Substitutions in a nanobody modelled against a Pseudomonas DUF4102 domain-containing protein

The starting design is a 119-residue nanobody (VHH) that meets its target, a DUF4102 domain-containing protein from Pseudomonas, with all three CDRs and part of its framework. Every structure and binding effect described here is computed, not measured.

Target sequence (possibly one domain of the protein): MRVGCVCSLTTKTVEKIIRAGLAGMTNDGDGLYLKVGRSGGASWIFRYKIAGKSRDMGLGGSPEVSLAKAREKAAEARSRSAHQS

Starting design: QVKLEESGGGLVQAGRSLRLSCAASEHIDFGYGMGWFRQAPGKERESVAVISRDGSETSYADSVKGRFTISRDNAKKTLYLQMNSLKPEDTAVYYCAAPDSYDEYGISWGQGTQVTVSS

This is the structural model for those sequences.
């Protein structure tokens, strides 16, 4: 598939999704997802591929890790993933 | 099989109202929050409204607050969006979103219903 099924997140949208308990992973783009657990709680995930297989890397919990910080961490992880392909 | 099906879209004059419905199949976990999102041409998909599993918590985008109302009927497994005082900037494809019953991390999206508001 492709990159374009992105729901561009904002801090307000992150809060709304968590409060409502919209469980699952919401795509912010470039491999970054907001994951809301079925029991509550939220964390940031970077999804990447190694040898054609998708892998998930935890970037920390929300709100301890902000949207801005999660994007920074994803960018750093993305750079490392590209060099190791 | 369609897991989520939006309906109720159409072409309407500014200032008028529409009511969107989203019918969910058995493959949708109606025990969690759900939401309406929209995507205008050339823009990314944005949150319009979200609602908790029992309807006690609702949240809206600032641009629609006071004009749109999200609701759900858990017995009928249906999500609704009442859209009043529509504006041309509300023109978009509207999607419902809900957790998938079989993919713990999956969010299912409907195919969308077009809302076009003429000035």
């Amino acid at each position: 598939m492709r990159v374009g099924c992105v729901c561009s997140l904002t801090t307000k949208t992150v809060e709304k999704i968590i409060r409502a308990g919209l469980a699952g992973m919401t795509n912010d783009g470039d491999g970054l997802y907001l994951k809301v657990g079925r029991s509550g709680g939220a964390s940031w995930i970077f999804r990447y591929k190694i040898a054609g297989k998708s892998r998930d890397m935890g970037l920390g919990g929300s709100p301890e890790v902000s949207l801005a910080k999660a994007r920074e961490k994803a960018a750093e992880a993305r750079s490392r993933s590209a060099h190791q392909s | 099989q369609v897991k989520l099906e939006e309906s109720g879209g159409g072409l309407v004059q500014a200032g008028r109202s529409l009511r969107l419905s989203c019918a969910a199949s058995e493959h949708i976990d109606f025990g969690y929050g759900m939401g309406w999102f929209r995507q205008a041409p050339g823009k990314e998909r944005e949150s319009v409204a979200v609602i908790s599993r029992d309807g006690s918590e609702t949240s809206y985008a600032d641009s629609v607050k006071g004009r749109f109302t999200i609701s759900r009927d858990n017995a009928k497994k249906t999500l609704y969006l009442q859209m009043n005082s529509l504006k041309p900037e509300d023109t978009a494809v509207y999607y419902c979103a809900a957790p998938d019953s079989y993919d713990e991390y999956g969010i299912s999206w409907g195919q969308g219903t077009q809302v076009t508001v003429s000035s």

Numbering is sequential along each chain, not an antibody scheme, and residues are the binder's unless marked as the target's. CDR2 lies against the target helix bearing K16, R19 and A20. CDR1 and CDR3 flank the following target loop, G21 to G24, and both reach target R38, while CDR3 also meets target strand residues M25 and K35. The framework touches target C7, S8, K12, K16 and L22. Each variant is compared with the parent sequence, the best design up to that point.

1. Y32→F/A98→L is predicted to bind far more weakly. In the parent, Y32 of CDR1 rests against target A23 and R38, and A98 of CDR3 grazes target L22. The variant has no reliable pose. Leucine may crowd the target loop, but its effect cannot be separated from the loss of the tyrosine hydroxyl.

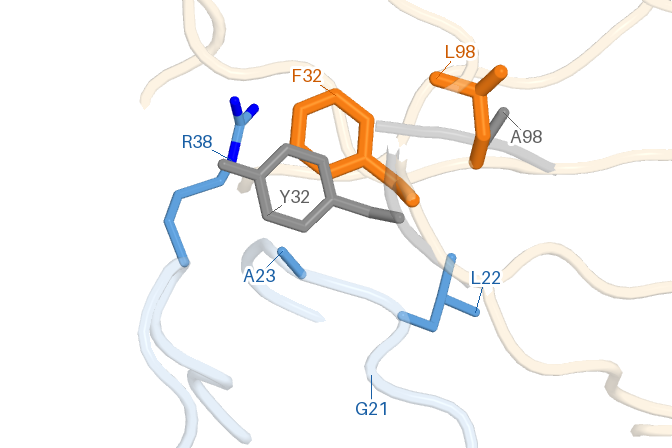
Y32→F/A98→L laid onto the parent's pose near target L22, A23 and R38, with old side chains gray, new ones orange and target residues blue. Here and below, any dashes link polar atoms that lie close in one sampled model; the discussion ignores those that don't recur across predictions.

2. V50→H ranks far lower. V50 in CDR2 sits against target K16 and A20, and the model cannot place the histidine variant with confidence. A larger, polar ring probably fits poorly where a compact hydrocarbon meets the helix.

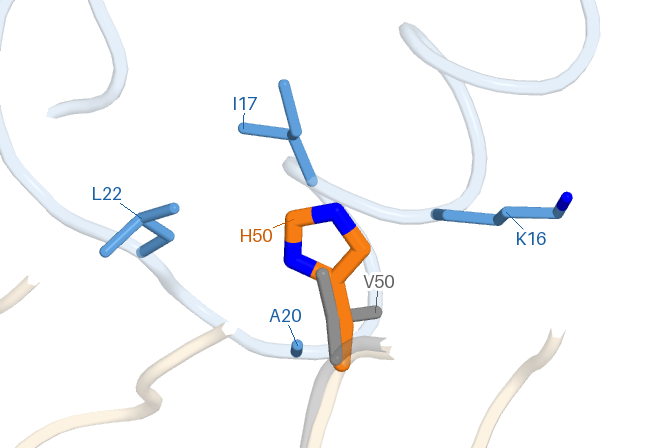
V50→H laid onto the parent's pose beside target K16, I17, A20 and L22.

3. P99→M/Y105→I gives a large predicted loss. In CDR3, P99 covers target L22 and A23, while Y105 pairs backbones with target M25, lies along M25 and K35, and hydrogen-bonds to K35. No dependable pose remains. Losing proline's rigidity or tyrosine's polar tip could each contribute.

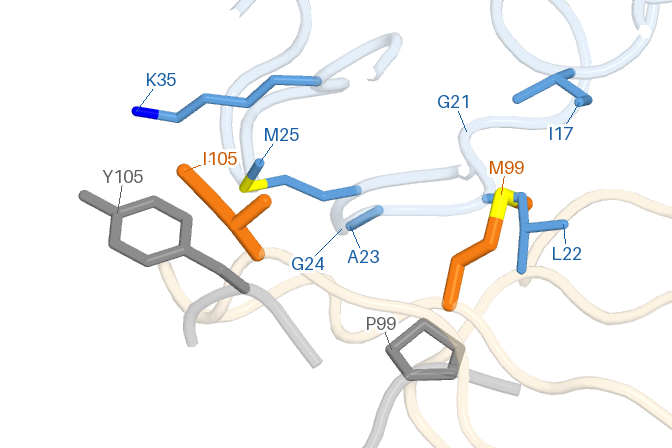
P99→M/Y105→I laid onto the parent's pose near target L22, A23, M25 and K35.

4. D100→E is predicted to bind more tightly and becomes the parent. This CDR3 position keeps its charge and its backbone hydrogen bond with target R38. The new contacts lie elsewhere: S47 meets target T13, and I107 extends onto target A23 and M25. The longer side chain may let the loop settle differently, though its own contacts do not explain the gain.

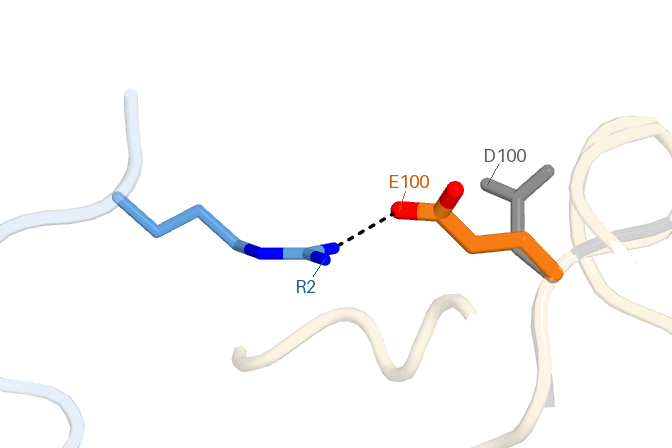
D100→E shown with target R2.

5. Y32→P/A98→L is much less likely to bind, by the model, and its placement is uncertain. Proline removes the ring that lies against target A23 and R38 and constrains the CDR1 backbone. Leucine again adds bulk beside target L22, making it a shared suspect with variant 1.

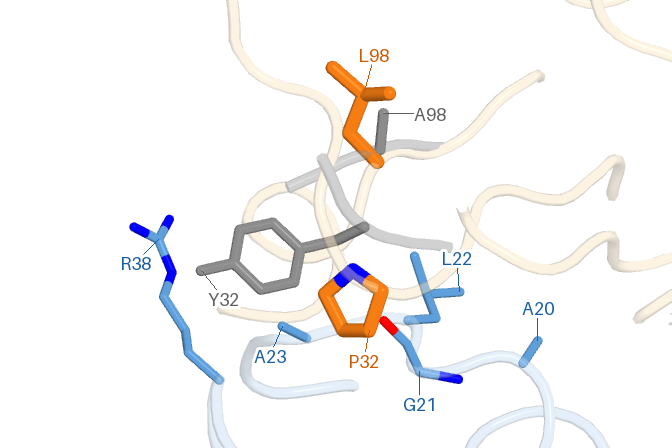
Y32→P/A98→L laid onto the parent's pose near target L22, A23 and R38.

6. P99→D ranks far lower, with no trustworthy pose. A carboxylate replaces the nonpolar ring over target L22 and A23. Since variant 3 also lacks this proline, the position may need its shape and backbone constraint as well as its nonpolar surface.

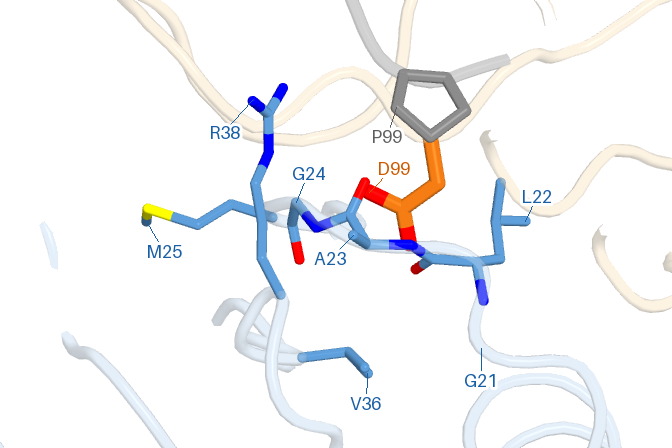
P99→D laid onto the parent's pose near target L22, A23 and G24.

7. S52→W/I107→V brings a large predicted loss. S52 in CDR2 touches target A20, and I107 in CDR3 spans target A23, G24 and M25. The new complex is too uncertain to read. Tryptophan may be too bulky beside the helix, while valine offers less surface to the loop.

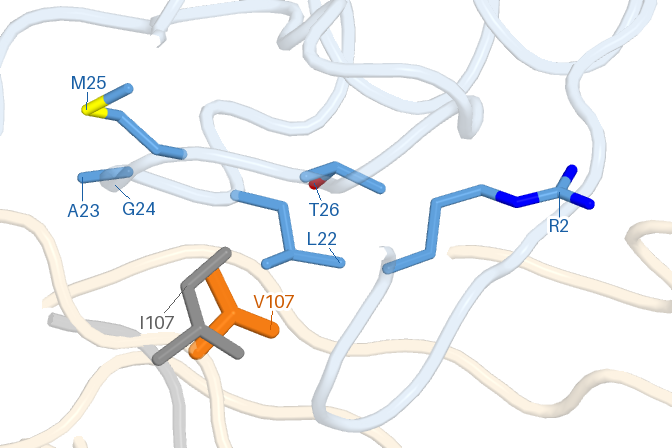
I107→V shown with target A23, G24 and M25.

8. M34→F is predicted to bind much more weakly. M34 in CDR1 only brushes target L22, and the variant finds no convincing pose. This position usually points into a nanobody's core, so a rigid ring could disturb the support beneath CDR1.

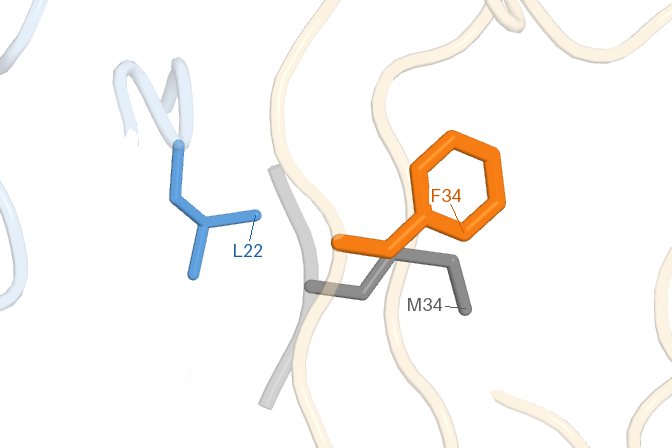
M34→F shown with target L22.

9. I107→L ranks about level with the parent, which is retained. Leucine meets target L22 in place of A23, G24 and M25. Elsewhere, R45 reaches target C5, and D103 and E104 gain backbone hydrogen bonds with target R38. The exchange appears even, suggesting that either aliphatic shape suits this spot.

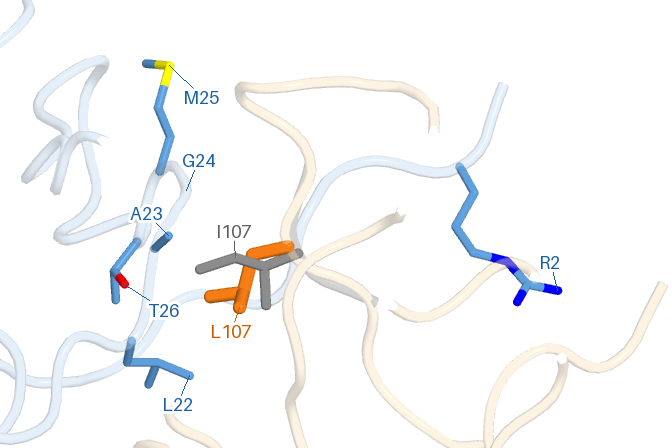
I107→L shown with target L22, A23, G24 and M25.

10. Y32→F/Y105→N is more likely to bind, by the model, and is carried forward. F32 keeps the contacts with target A23 and R38, so the hydroxyl seems dispensable and A98→L becomes the likelier cause of the loss in variant 1. N105 retains the backbone pairing and contact with target M25. It also hydrogen-bonds to target K35, which Y105 only leans on in the current parent. An amide suits a lysine partner, but neither substitution is tested alone.

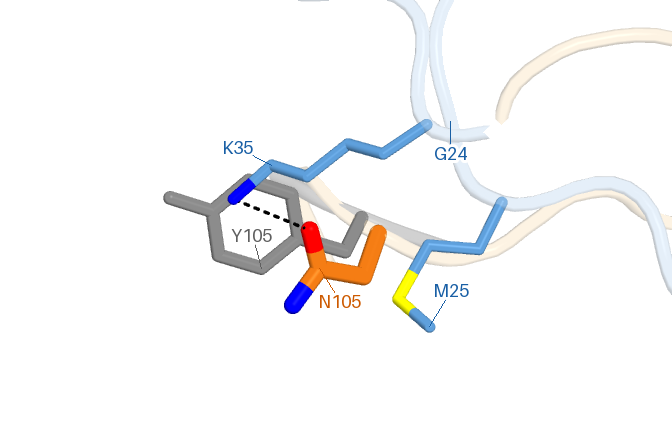
Y105→N shown with target G24, M25 and K35.

11. D29→N/G35→A ranks much lower and cannot be positioned reliably. In CDR1, asparagine removes the charge behind the D29 salt bridge to target R38. Alanine adds a methyl group where G35 just reaches target L22. Either could account for the result.

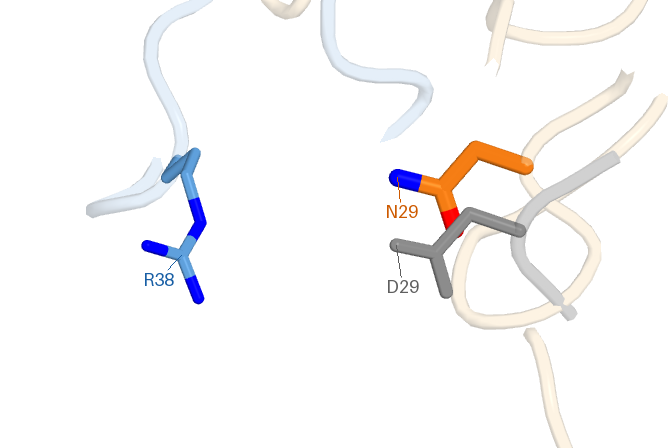
D29→N shown with target R38.

12. G33→F/I51→K is predicted to bind far more weakly. G33 of CDR1 forms a backbone-to-backbone hydrogen bond with target G21, and I51 of CDR2 has only a marginal contact with target A20. The variant's pose is unresolved. A ring may block the close approach of the backbones, and lysine puts charge at a normally inward-facing position.

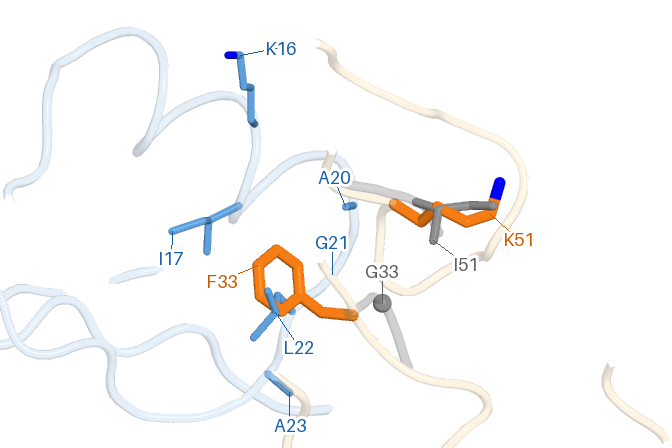
G33→F/I51→K laid onto the parent's pose near target A20, G21 and L22.

13. D29→E/S52→A gives a predicted loss. E29 still touches target R38 but no longer forms the salt bridge, and A52 all but loses contact with target A20. Negative charge alone seems insufficient for that bridge, with side-chain length mattering too. The share of each substitution in the loss is unknown.

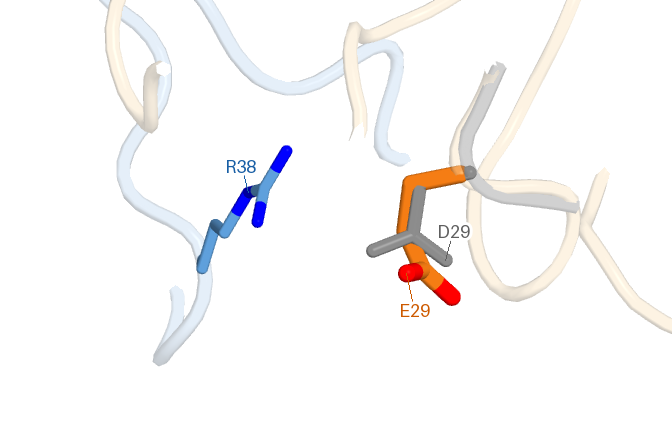
D29→E shown with target R38.

14. G33→L/S59→T is far less likely to bind, by the model, and yields no secure pose. Threonine adds a branch where S59 of CDR2 meets target K16. Leucine, like phenylalanine in variant 12, puts bulk where G33 bonds to target G21. Crowding there would explain both results, although neither variant isolates it.

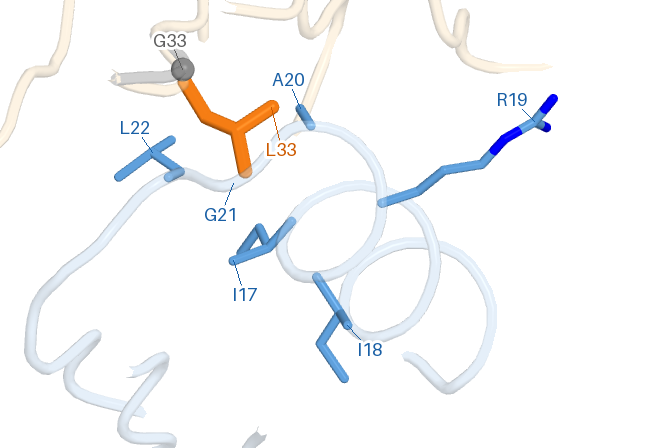
G33→L laid onto the parent's pose near target A20, G21 and L22.

15. S52→N/E57→Y ranks higher and becomes the parent. In CDR2, N52 stays against target A20. Y57 gives up the salt bridge that E57 makes with target R19 but lies across both R19 and A20. Contacts of S47 with target T13 and of I107 with target L22 lapse. Broader aromatic cover of the helix may outweigh an exposed ion pair, though asparagine could also contribute.

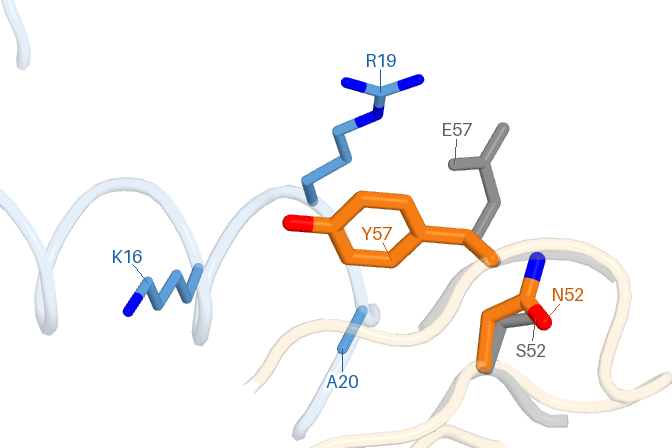
S52→N/E57→Y shown with target K16, R19 and A20.

16. A97→Y/N105→G produces a large predicted loss. In CDR3, Y97 presses on target L22, which alanine only skims, and hydrogen-bonds to target T26. G105 keeps the backbone pairing with target M25 but loses the side-chain contact there and the bond to target K35. P99 also leaves target L22, and I107 leaves target A23. The new tyrosine contacts may come at the cost of the loop's wider fit.

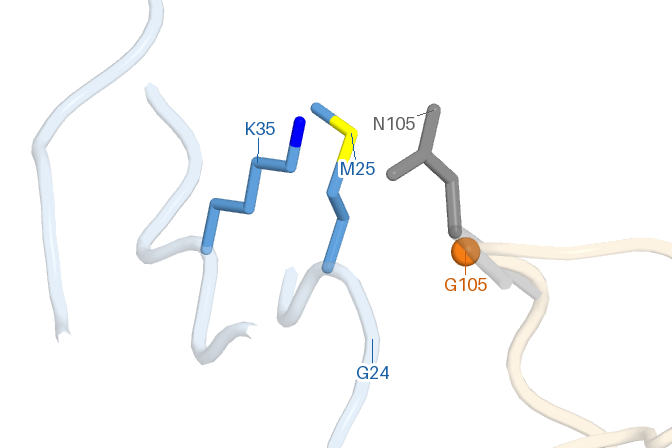
N105→G shown with target G24, M25 and K35.

17. S101→W/N105→L is predicted to bind much more weakly. Like serine, W101 in CDR3 scarcely reaches target R38. L105 keeps the backbone pairing and lies against target M25 and K35, but cannot hydrogen-bond to the lysine. That missing bond may matter, as may a large ring left with almost no partner.

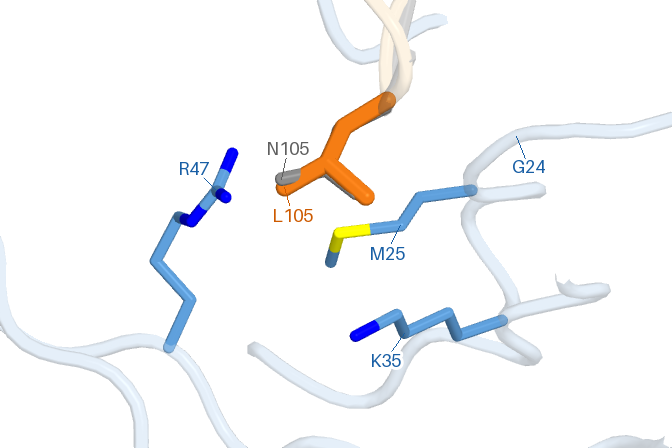
N105→L shown with target G24, M25 and K35.

18. N52→Y ranks far lower. Both side chains contact target A20, so the contacts do not explain the drop. Together with the tryptophan in variant 7, it suggests that this CDR2 position accommodates large rings poorly.

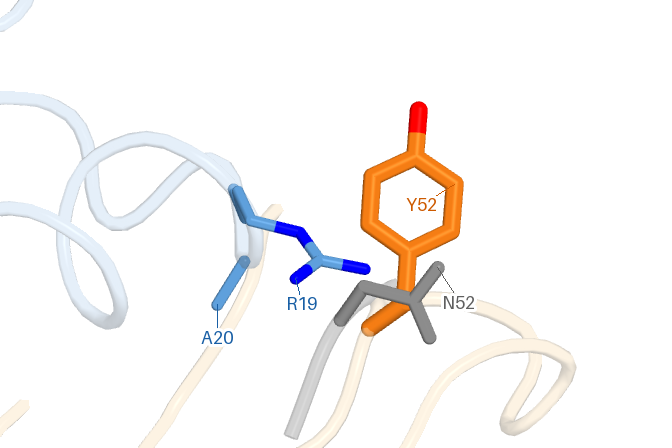
N52→Y shown with target R19 and A20.

The best design overall is variant 15, carrying Y32→F/S52→N/E57→Y/D100→E/Y105→N. It ranks far higher than the starting design, and its interface is modelled with confidence.

Final design: QVKLEESGGGLVQAGRSLRLSCAASEHIDFGFGMGWFRQAPGKERESVAVINRDGSYTSYADSVKGRFTISRDNAKKTLYLQMNSLKPEDTAVYYCAAPESYDENGISWGQGTQVTVSS

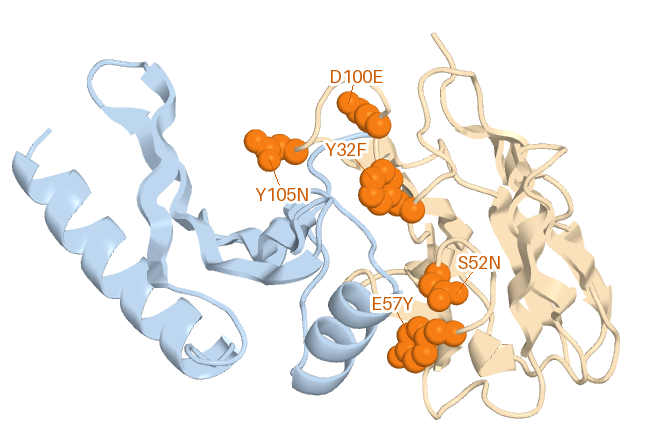
The final complex, with the target pale blue, the binder pale orange and side chains that differ from the start as orange spheres.

The predictions favor a close, largely nonpolar fit around target G21 to G24: glycine at 33 for the backbone bond, proline at 99, an aromatic ring at 32, and isoleucine or leucine at 107. Along the target helix they favor compact V50, a modest polar residue at 52 and tyrosine at 57, with S59, Y60 and D62 holding target K16 and K12. Target R38 is best served by aspartate at 29 and glutamate at 100, and the target strand by a residue at 105 that pairs with M25 and offers a hydrogen bond to K35. Framework F37, E44, R45 and Y95 complete the modelled interface near the target's N-terminus.

The predictions disfavor histidine at 50, phenylalanine at 34, large rings at 52 and aspartate at 99. On weaker evidence, from paired substitutions only, they also disfavor added bulk at 33, 35, 97 and 98, loss of the salt bridge at 29, and a nonpolar residue at 105.